Side-chain substitutions in a nanobody designed against a Staphylococcus carnosus ATPase

The target, a T2SS/T4P/T4SS family ATPase or possibly one domain of it, has the sequence: MKRLLDTILTDAISKNVSDIHFIPIEKEVIIKFRIHDDLINYDNIEILTYLKLLTFMKFQAVLDVSNYHQAQSGQTTFKHQKLYNLRVSTLPLSLGIESCVIRLSPQYFYQDTDRDGPKHFYHLMNKKQGLILFTGPTGVL

The starting nanobody has the sequence: DVQLQASGGGSVQAGGSLRLSCVASQNNIAGFNVGWYRQVPGSQRERVALILGSAPLYAGSVEGRFTISRDNAKNSIYLQMNNLKPEDSAVYYCRALYGREYWGQGTQVTVSS

Here is the predicted structure of the unmutated complex.
Amino acid sequence: MKRLLDTILTDAISKNVSDIHFIPIEKEVIIKFRIHDDLINYDNIEILTYLKLLTFMKFQAVLDVSNYHQAQSGQTTFKHQKLYNLRVSTLPLSLGIESCVIRLSPQYFYQDTDRDGPKHFYHLMNKKQGLILFTGPTGVL
Amino acid sequence: DVQLQASGGGSVQAGGSLRLSCVASQNNIAGFNVGWYRQVPGSQRERVALILGSAPLYAGSVEGRFTISRDNAKNSIYLQMNNLKPEDSAVYYCRALYGREYWGQGTQVTVSS
Repeated sequence: MKRLLDTILTDAISKNVSDIHFIPIEKEVIIKFRIHDDLINYDNIEILTYLKLLTFMKFQAVLDVSNYHQAQSGQTTFKHQKLYNLRVSTLPLSLGIESCVIRLSPQYFYQDTDRDGPKHFYHLMNKKQGLILFTGPTGVL
Repeated sequence: DVQLQASGGGSVQAGGSLRLSCVASQNNIAGFNVGWYRQVPGSQRERVALILGSAPLYAGSVEGRFTISRDNAKNSIYLQMNNLKPEDSAVYYCRALYGREYWGQGTQVTVSS
């Protein structure tokens, strides 16, 4: 399961995906990528493969694996060239089946060890939009 | 748009091997998820093998016997089918997916006992 998840996450990162949606429908699960305002079809996997993958994602995000009755949300990290925060959210559907969304966000306020190490460099990179316009930092959670 | 052309089907005896090929044209499919599906008349089309990103996935009925691969330089998708069984007889379709699905025309595989 780790290799399959790593492959999906790596492909999502390479395509600048913000959210990965897992949508169970009968014996299959539709995987969709959110890229900007578009939600595109990535592919489908078998429900049994998804259930194993979901269990692994719950372990990684410190969710209750035995709880499929309530919506849950947790966090983990993934490194591909840089470090990403992954927010894993589950939503109960029916018959013990859950949908899942993974939100990817780069860590860039506290992760710069290749520069002088000051946090204000990340603020300057967010302000890139603000060299021409006056806005707050993007990605402030 | 993408056009897919499937080939390599035929008749073989049980235990034999075949290699299916699928060549894409009009556009490069290197970034697409690709797969092979099969259909017996009167049944729904079923997935046989899929490359999801860089991860191959197989139907349980073909795992260990079939190998999906791709050659991006030739804009091609392959299915190596070994130890063929009569229940593997079907029309085999290649598929490429990037937001939308694109399907080959199919190639017939017939396995006699």

The site joins a helical face of the target (R3, L4, T7, I8, D11, K15) to a strand carrying Y42, D43 and N44. The binder's CDR2 lies against the helix and reaches the strand, where CDR1, CDR3 and framework R47 also make contact. Numbering is sequential along each chain and follows no antibody scheme. Each variant is made from, and compared with, the best design so far, called the template. All structures are predicted, and the binding outcomes are computed from their interfaces rather than measured.

Variant 1 is N33->L + L97->Y. In the binder, N33 of CDR1 packs against target Y42 and hydrogen-bonds to its backbone, while L97 of CDR3 rests on target Y42 and D43. The predicted classification is strongly affinity-reducing. No reliable binding mode emerges. Leucine cannot make the asparagine's hydrogen bond and tyrosine may crowd the strand, but the two effects cannot be separated.

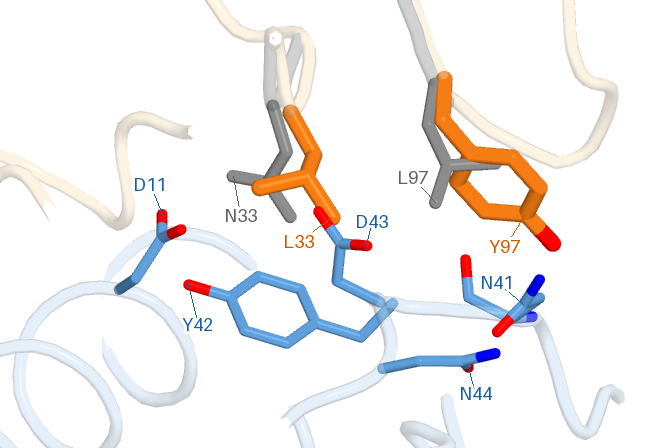
L97->Y and N33->L overlaid on the template's pose near target Y42 and D43, with old side chains gray, new ones orange and target residues blue. Each close-up shows one of several predicted models, with close polar atoms joined by dashes; the text counts only contacts that most of the models share.

Variant 2 is L57->W + L97->F. Binder L57, in CDR2, contacts target L4, and L97 lies on target Y42 and D43. The modelled interface is plausibly much less stable. The binder cannot be placed with confidence. Both leucines become rigid aromatics, so excess bulk at either position may be responsible.

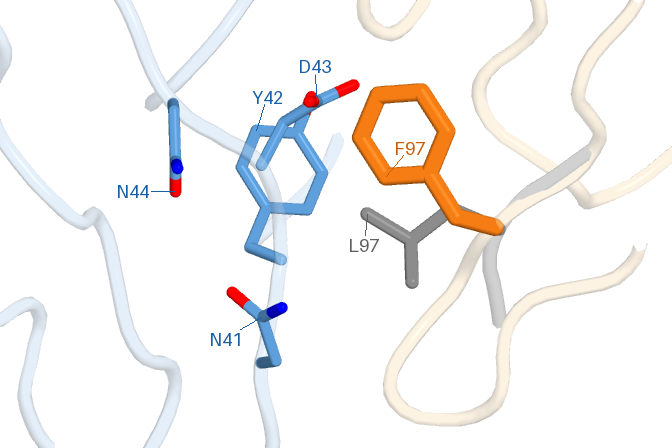
L97->F overlaid on the template's pose beside target N41, Y42, D43 and N44.

Variant 3 is L52->I + R100->I. Binder L52, in CDR2, packs against target I8, Y42 and D43, whereas R100 in CDR3 has no consistent contact. Were the binder to take on this pair, the expected result would be improved binding. I52 keeps target Y42 and D43 but trades I8 for L4, and I100 remains free. Binder S54 gains a backbone hydrogen bond to target T7, and A55 reaches L4. Binder R47 leaves target D43 and N44 for a salt bridge with E28, while L50 loosens from D43. The gain may come from this reseating, and the variant becomes the template.

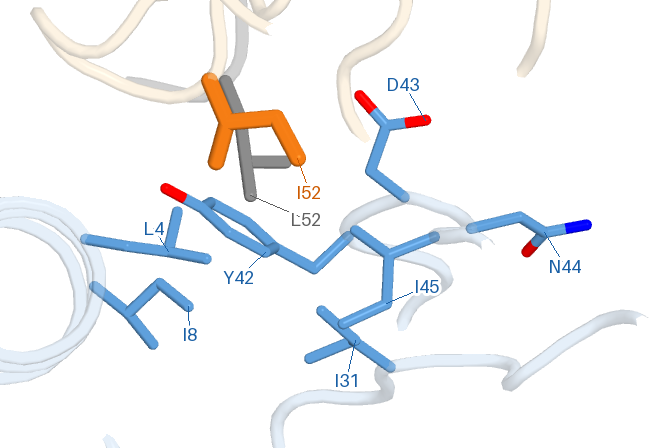
L52->I among target L4, I8, Y42, D43 and I45.

Variant 4 is R95->G + Y98->H. Within the binder's CDR3, R95 forms a salt bridge with target D43 and Y98 leans on target K15. Per the model, binding moves sharply downward. The complex has no dependable geometry. With R47 turned elsewhere, glycine removes the remaining positive partner of target D43, a plausible cause, although the histidine may contribute.

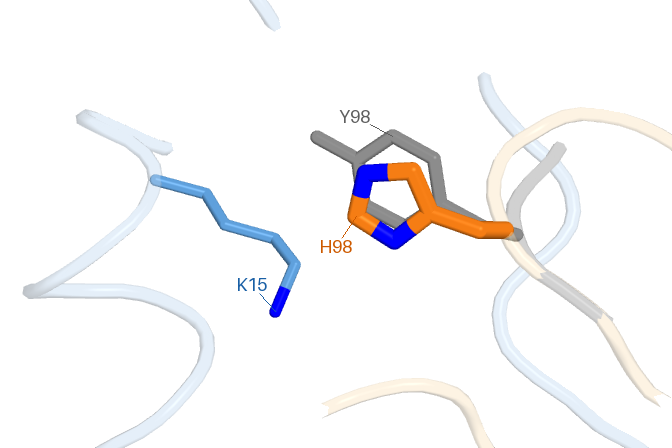
Y98->H overlaid on the template's pose next to target K15.

Variant 5 is N33->I + G53->N + R95->Y + Y98->W. Binder N33 holds target Y42, R95 pairs with D43 and Y98 contacts K15, while G53 in CDR2 only grazes T7, D11 and Y42. The likely effect, as computed, is much weaker binding. No convincing complex is found. Both polar links from these residues to the strand are removed, which could suffice without the added bulk at 53 and 98.

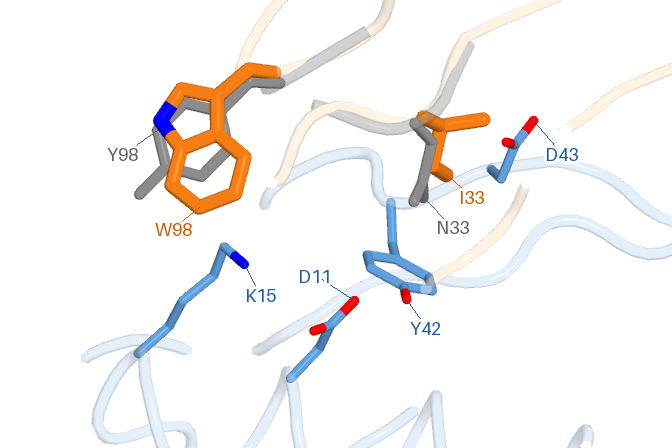
Y98->W and N33->I overlaid on the template's pose near target D11, K15, Y42 and D43.

Variant 6 is I52->T + G53->L + S54->A + Y98->R. Binder I52 packs on target L4, Y42 and D43, G53 skims the helix, S54 hydrogen-bonds to R3 and T7, and Y98 meets K15. With the binder so modified, its predicted affinity falls steeply. Its position on the target is unresolved. Lost hydrophobic surface at 52, crowding at 53, the missing serine hydroxyl and an arginine near target K15 are all possible causes.

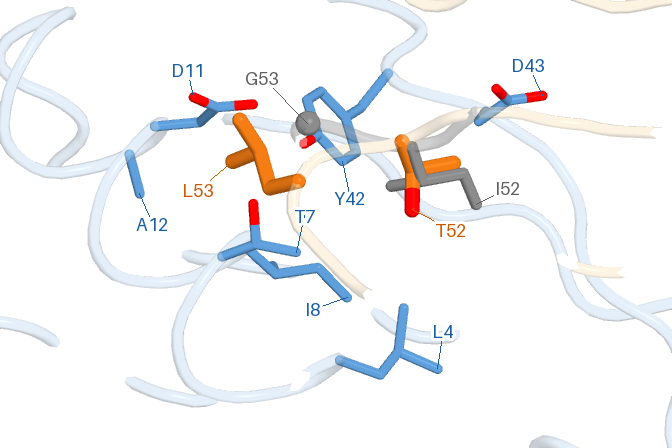
I52->T and G53->L overlaid on the template's pose near target L4, T7, I8, D11 and Y42.

Variant 7 is A59->K + R95->K. Binder A59 has no lasting contact, and R95 bridges to target D43. The pair is computationally classified as strongly affinity-reducing. No trustworthy pose remains even though position 95 stays positive. This suggests that the salt bridge depends on arginine's reach and planar guanidinium group, though K59 cannot be excluded as a cause.

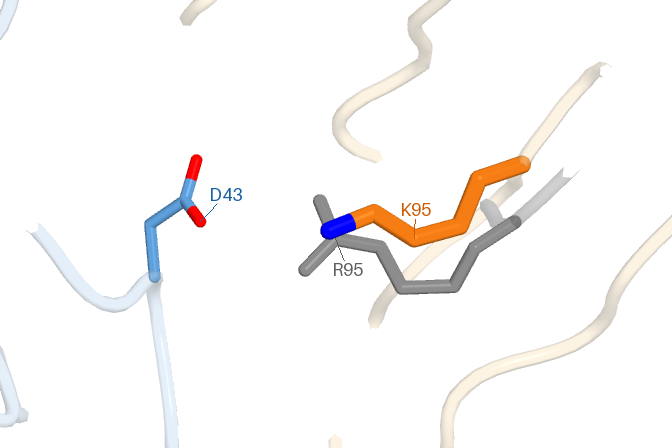
R95->K beside target D43.

Variant 8 is G53->S + Y98->L. Binder G53 lies at the edge of contact with target T7, D11 and Y42, and Y98 rests on K15. The predicted interface is considerably less stable. S53 gains no firm contact, and L98 scarcely reaches target K15. Binder L50 and A55 regain target D43 and T7 respectively, but I52 loses L4 and S54 loses its backbone hydrogen bond to T7. CDR2 appears to shift, perhaps to accommodate a hydroxyl that finds no partner.

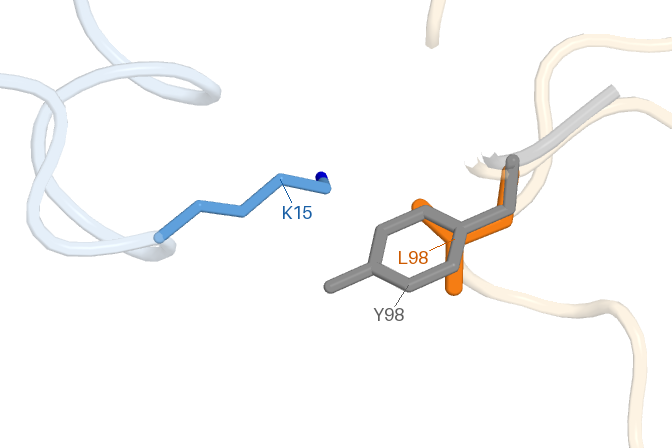
Y98->L beside target K15.

Variant 9 is I52->L + A55->D. Both binder residues contact target L4, and I52 also covers Y42 and D43. Were the binder to adopt these substitutions, the result would be a large predicted loss of binding. L52 returns to target I8, and D55 packs on R3 and T7 and forms a salt bridge with R3. Binder R47 and L50 recover strand contacts, but S54 loses both hydrogen bonds to target T7. The new ion pair may not repay those bonds and the cost of desolvating a carboxylate near target L4.

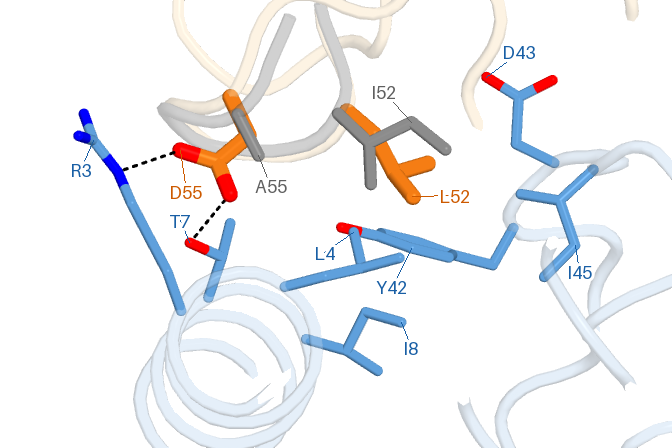
I52->L and A55->D near target R3, L4, T7, I8 and Y42.

Variant 10 is G31->D + N33->V + L50->H + R95->V. Binder G31 brushes target K15 and L50 brushes D43 and N44, while N33 and R95 hold Y42 and D43 respectively. Modelled binding moves far downward. No credible docking results. As in variant 5, neither replacement at 33 or 95 can reproduce the original polar bond, which may mask any effect of the other two substitutions.

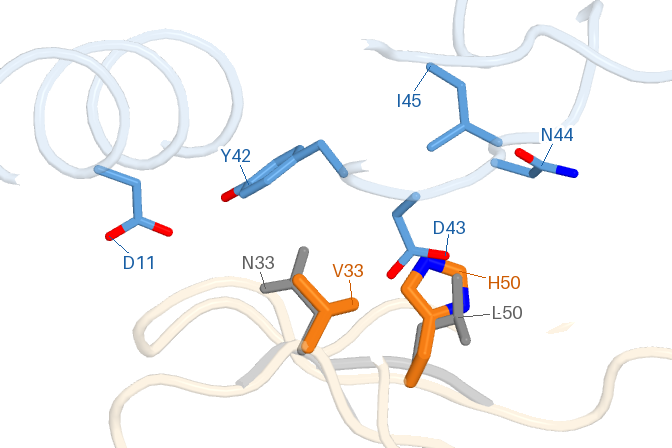
N33->V and L50->H overlaid on the template's pose near target Y42, D43, N44 and I45.

Variant 11 is G53->M + A59->R. Binder G53 sits just off target T7, D11 and Y42, and A59 has no steady partner. The expected effect is that binding gets much weaker. The model settles on no reliable arrangement. Methionine is probably too long for the space at 53, although a positive charge at 59 is also common to this variant and variant 7.

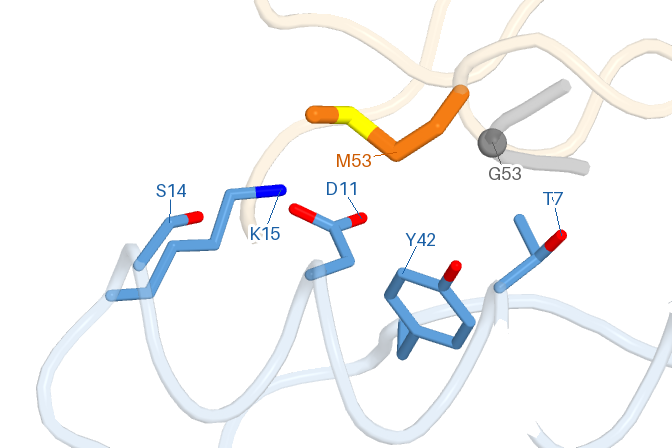
G53->M near target T7, D11, S14, K15 and Y42.

Variant 12 is L50->Q + I52->L + S54->T + A55->Y. In the binder's CDR2, L50 hardly touches target D43 and N44, I52 contacts L4, Y42 and D43, S54 bonds to R3 and T7, and A55 meets L4. Through these substitutions, predicted affinity rises. Q50 hydrogen-bonds to target D43 and the N44 backbone, L52 again reaches I8, and Y55 spreads over R3, L4 and T7. T54 keeps only a slight contact with target T7. An amide facing the polar strand and a ring covering the helix plausibly outweigh the lost serine bonds, though neither is tested alone. This variant becomes the template.

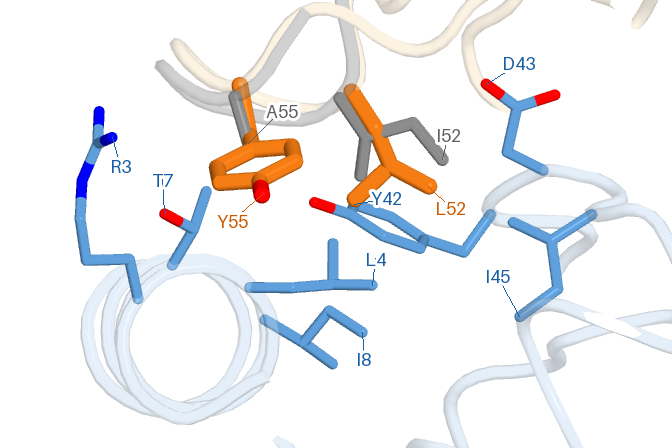
I52->L and A55->Y against target R3, L4, T7, I8 and Y42.

Variant 13 is G31->I + Y55->D + L57->P + G99->L. Binder G31 is marginally in contact with target K15, and L57 with I45 and T49. Binder Y55 covers target R3, L4 and T7, and G99 makes a main-chain hydrogen bond with N41. The predicted class is strongly affinity-reducing. The binder finds no well-defined placement. Aspartate gives up the ring's packing, while adding a proline and replacing two glycines may distort the loops.

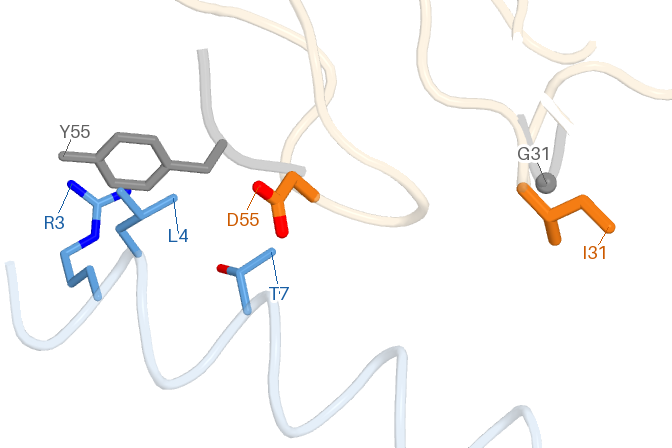
Y55->D and G31->I overlaid on the template's pose, with target R3, L4 and T7.

Variant 14 is G53->W + Y55->D. Binder G53 lightly contacts target T7, D11 and Y42, and Y55 lies across R3, L4 and T7. The computed interface is far less stable. The pose is again uncertain. The pair probably forces a large ring into a narrow space while removing one from a surface that accommodates it.

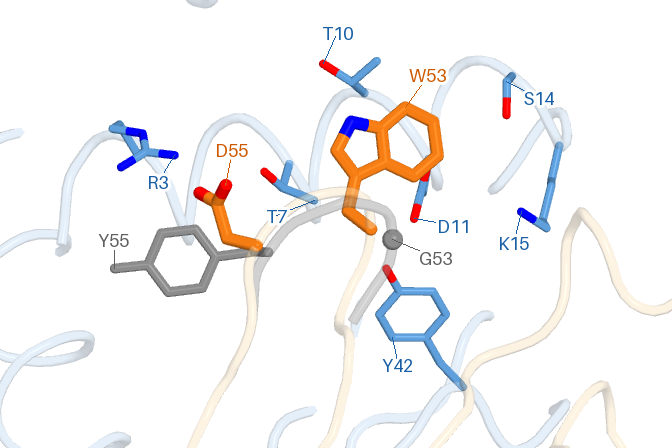
G53->W and Y55->D overlaid on the template's pose near target R3, T7, D11 and Y42.

Variant 15 is N28->S + G31->N. In the binder's CDR1, N28 has no persistent contact and G31 only just reaches target K15. Were the binder to carry both, essentially no change in binding would be expected. Neither new residue engages the target steadily, so these positions seem peripheral and tolerant of small polar groups. The template is retained.

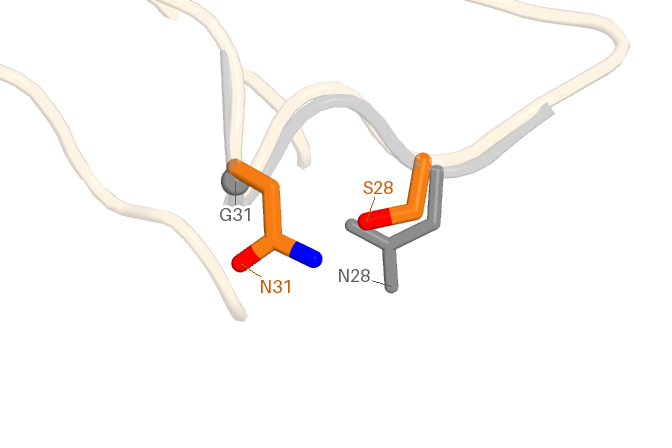
G31->N and N28->S, with no target residue close enough to be drawn.

Variant 16 is N33->R + Y55->E. Binder N33 packs on target Y42 and bonds to its backbone, and Y55 covers R3, L4 and T7. Per the model, binding drops markedly. R33 contacts target Y42 and D43 but loses the hydrogen bond and brings its charge close to K15, while E55 retains only R3 and L4. Binder L52 and L57 pick up target L4, but CDR3 loses contacts with Y42, K15 and N41. Repulsion and reduced helix coverage may both contribute.

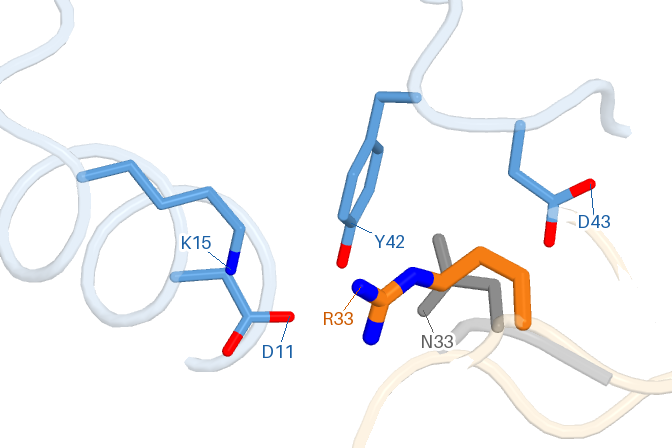
N33->R near target D11, K15, Y42 and D43.

Variant 17 is G53->A + Y98->Q. Binder G53 grazes target T7, D11 and Y42, and Y98 packs against K15. The likely effect, by prediction, is stronger binding. A53 now packs on target D11, whereas Q98 has no steady contact, so the ring on K15 is evidently dispensable here. A methyl group may just fill a space that larger side chains overrun, although the glutamine could share in the gain. This variant becomes the template.

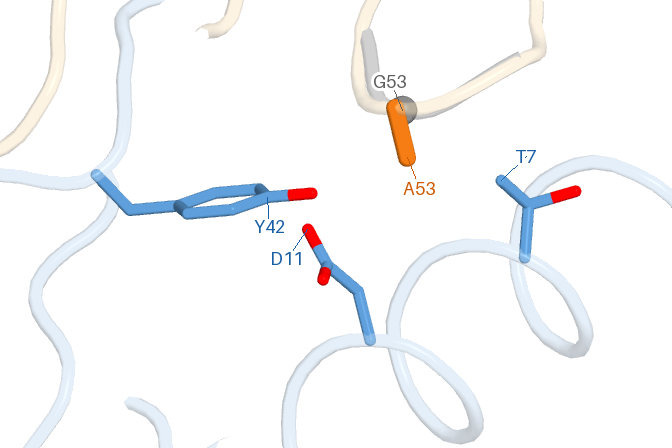
G53->A beside target T7, D11 and Y42.

Variant 17 is the best design overall, with a confidently modelled interface and much better predicted binding than the start. It carries L50->Q + G53->A + S54->T + A55->Y + Y98->Q + R100->I, with leucine restored at 52.

Its sequence is: DVQLQASGGGSVQAGGSLRLSCVASQNNIAGFNVGWYRQVPGSQRERVAQILATYPLYAGSVEGRFTISRDNAKNSIYLQMNNLKPEDSAVYYCRALQGIEYWGQGTQVTVSS

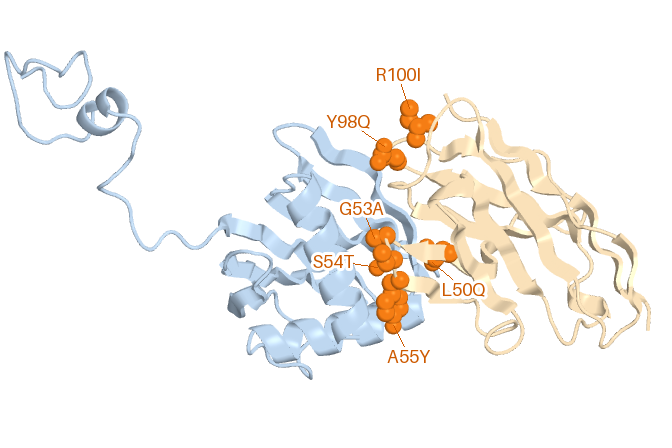
The final complex, with the target pale blue, the binder pale orange and side chains that differ from the start shown as orange spheres.

The predictions favor a binder that grips the target's strand with polar side chains: N33 on the Y42 backbone, R95 on D43, and Q50 on D43 and the N44 backbone, with R47 paired to nearby E28. Around these they favor medium aliphatic residues, with leucine or isoleucine at binder position 52 between helix and strand, and leucines at 57 and 97 against target T49 and D43. The helix appears to suit a broad, uncharged ring at binder position 55, over target R3, L4 and T7, and nothing larger than alanine at 53, facing D11.

The predictions disfavor replacing binder N33 or R95, even with lysine at 95, and placing an acid at 55, an aromatic at 97 or a positive charge near target K15. Since every variant combines substitutions, these preferences are inferences from recurring patterns, firmest at binder positions 33, 53, 55 and 95.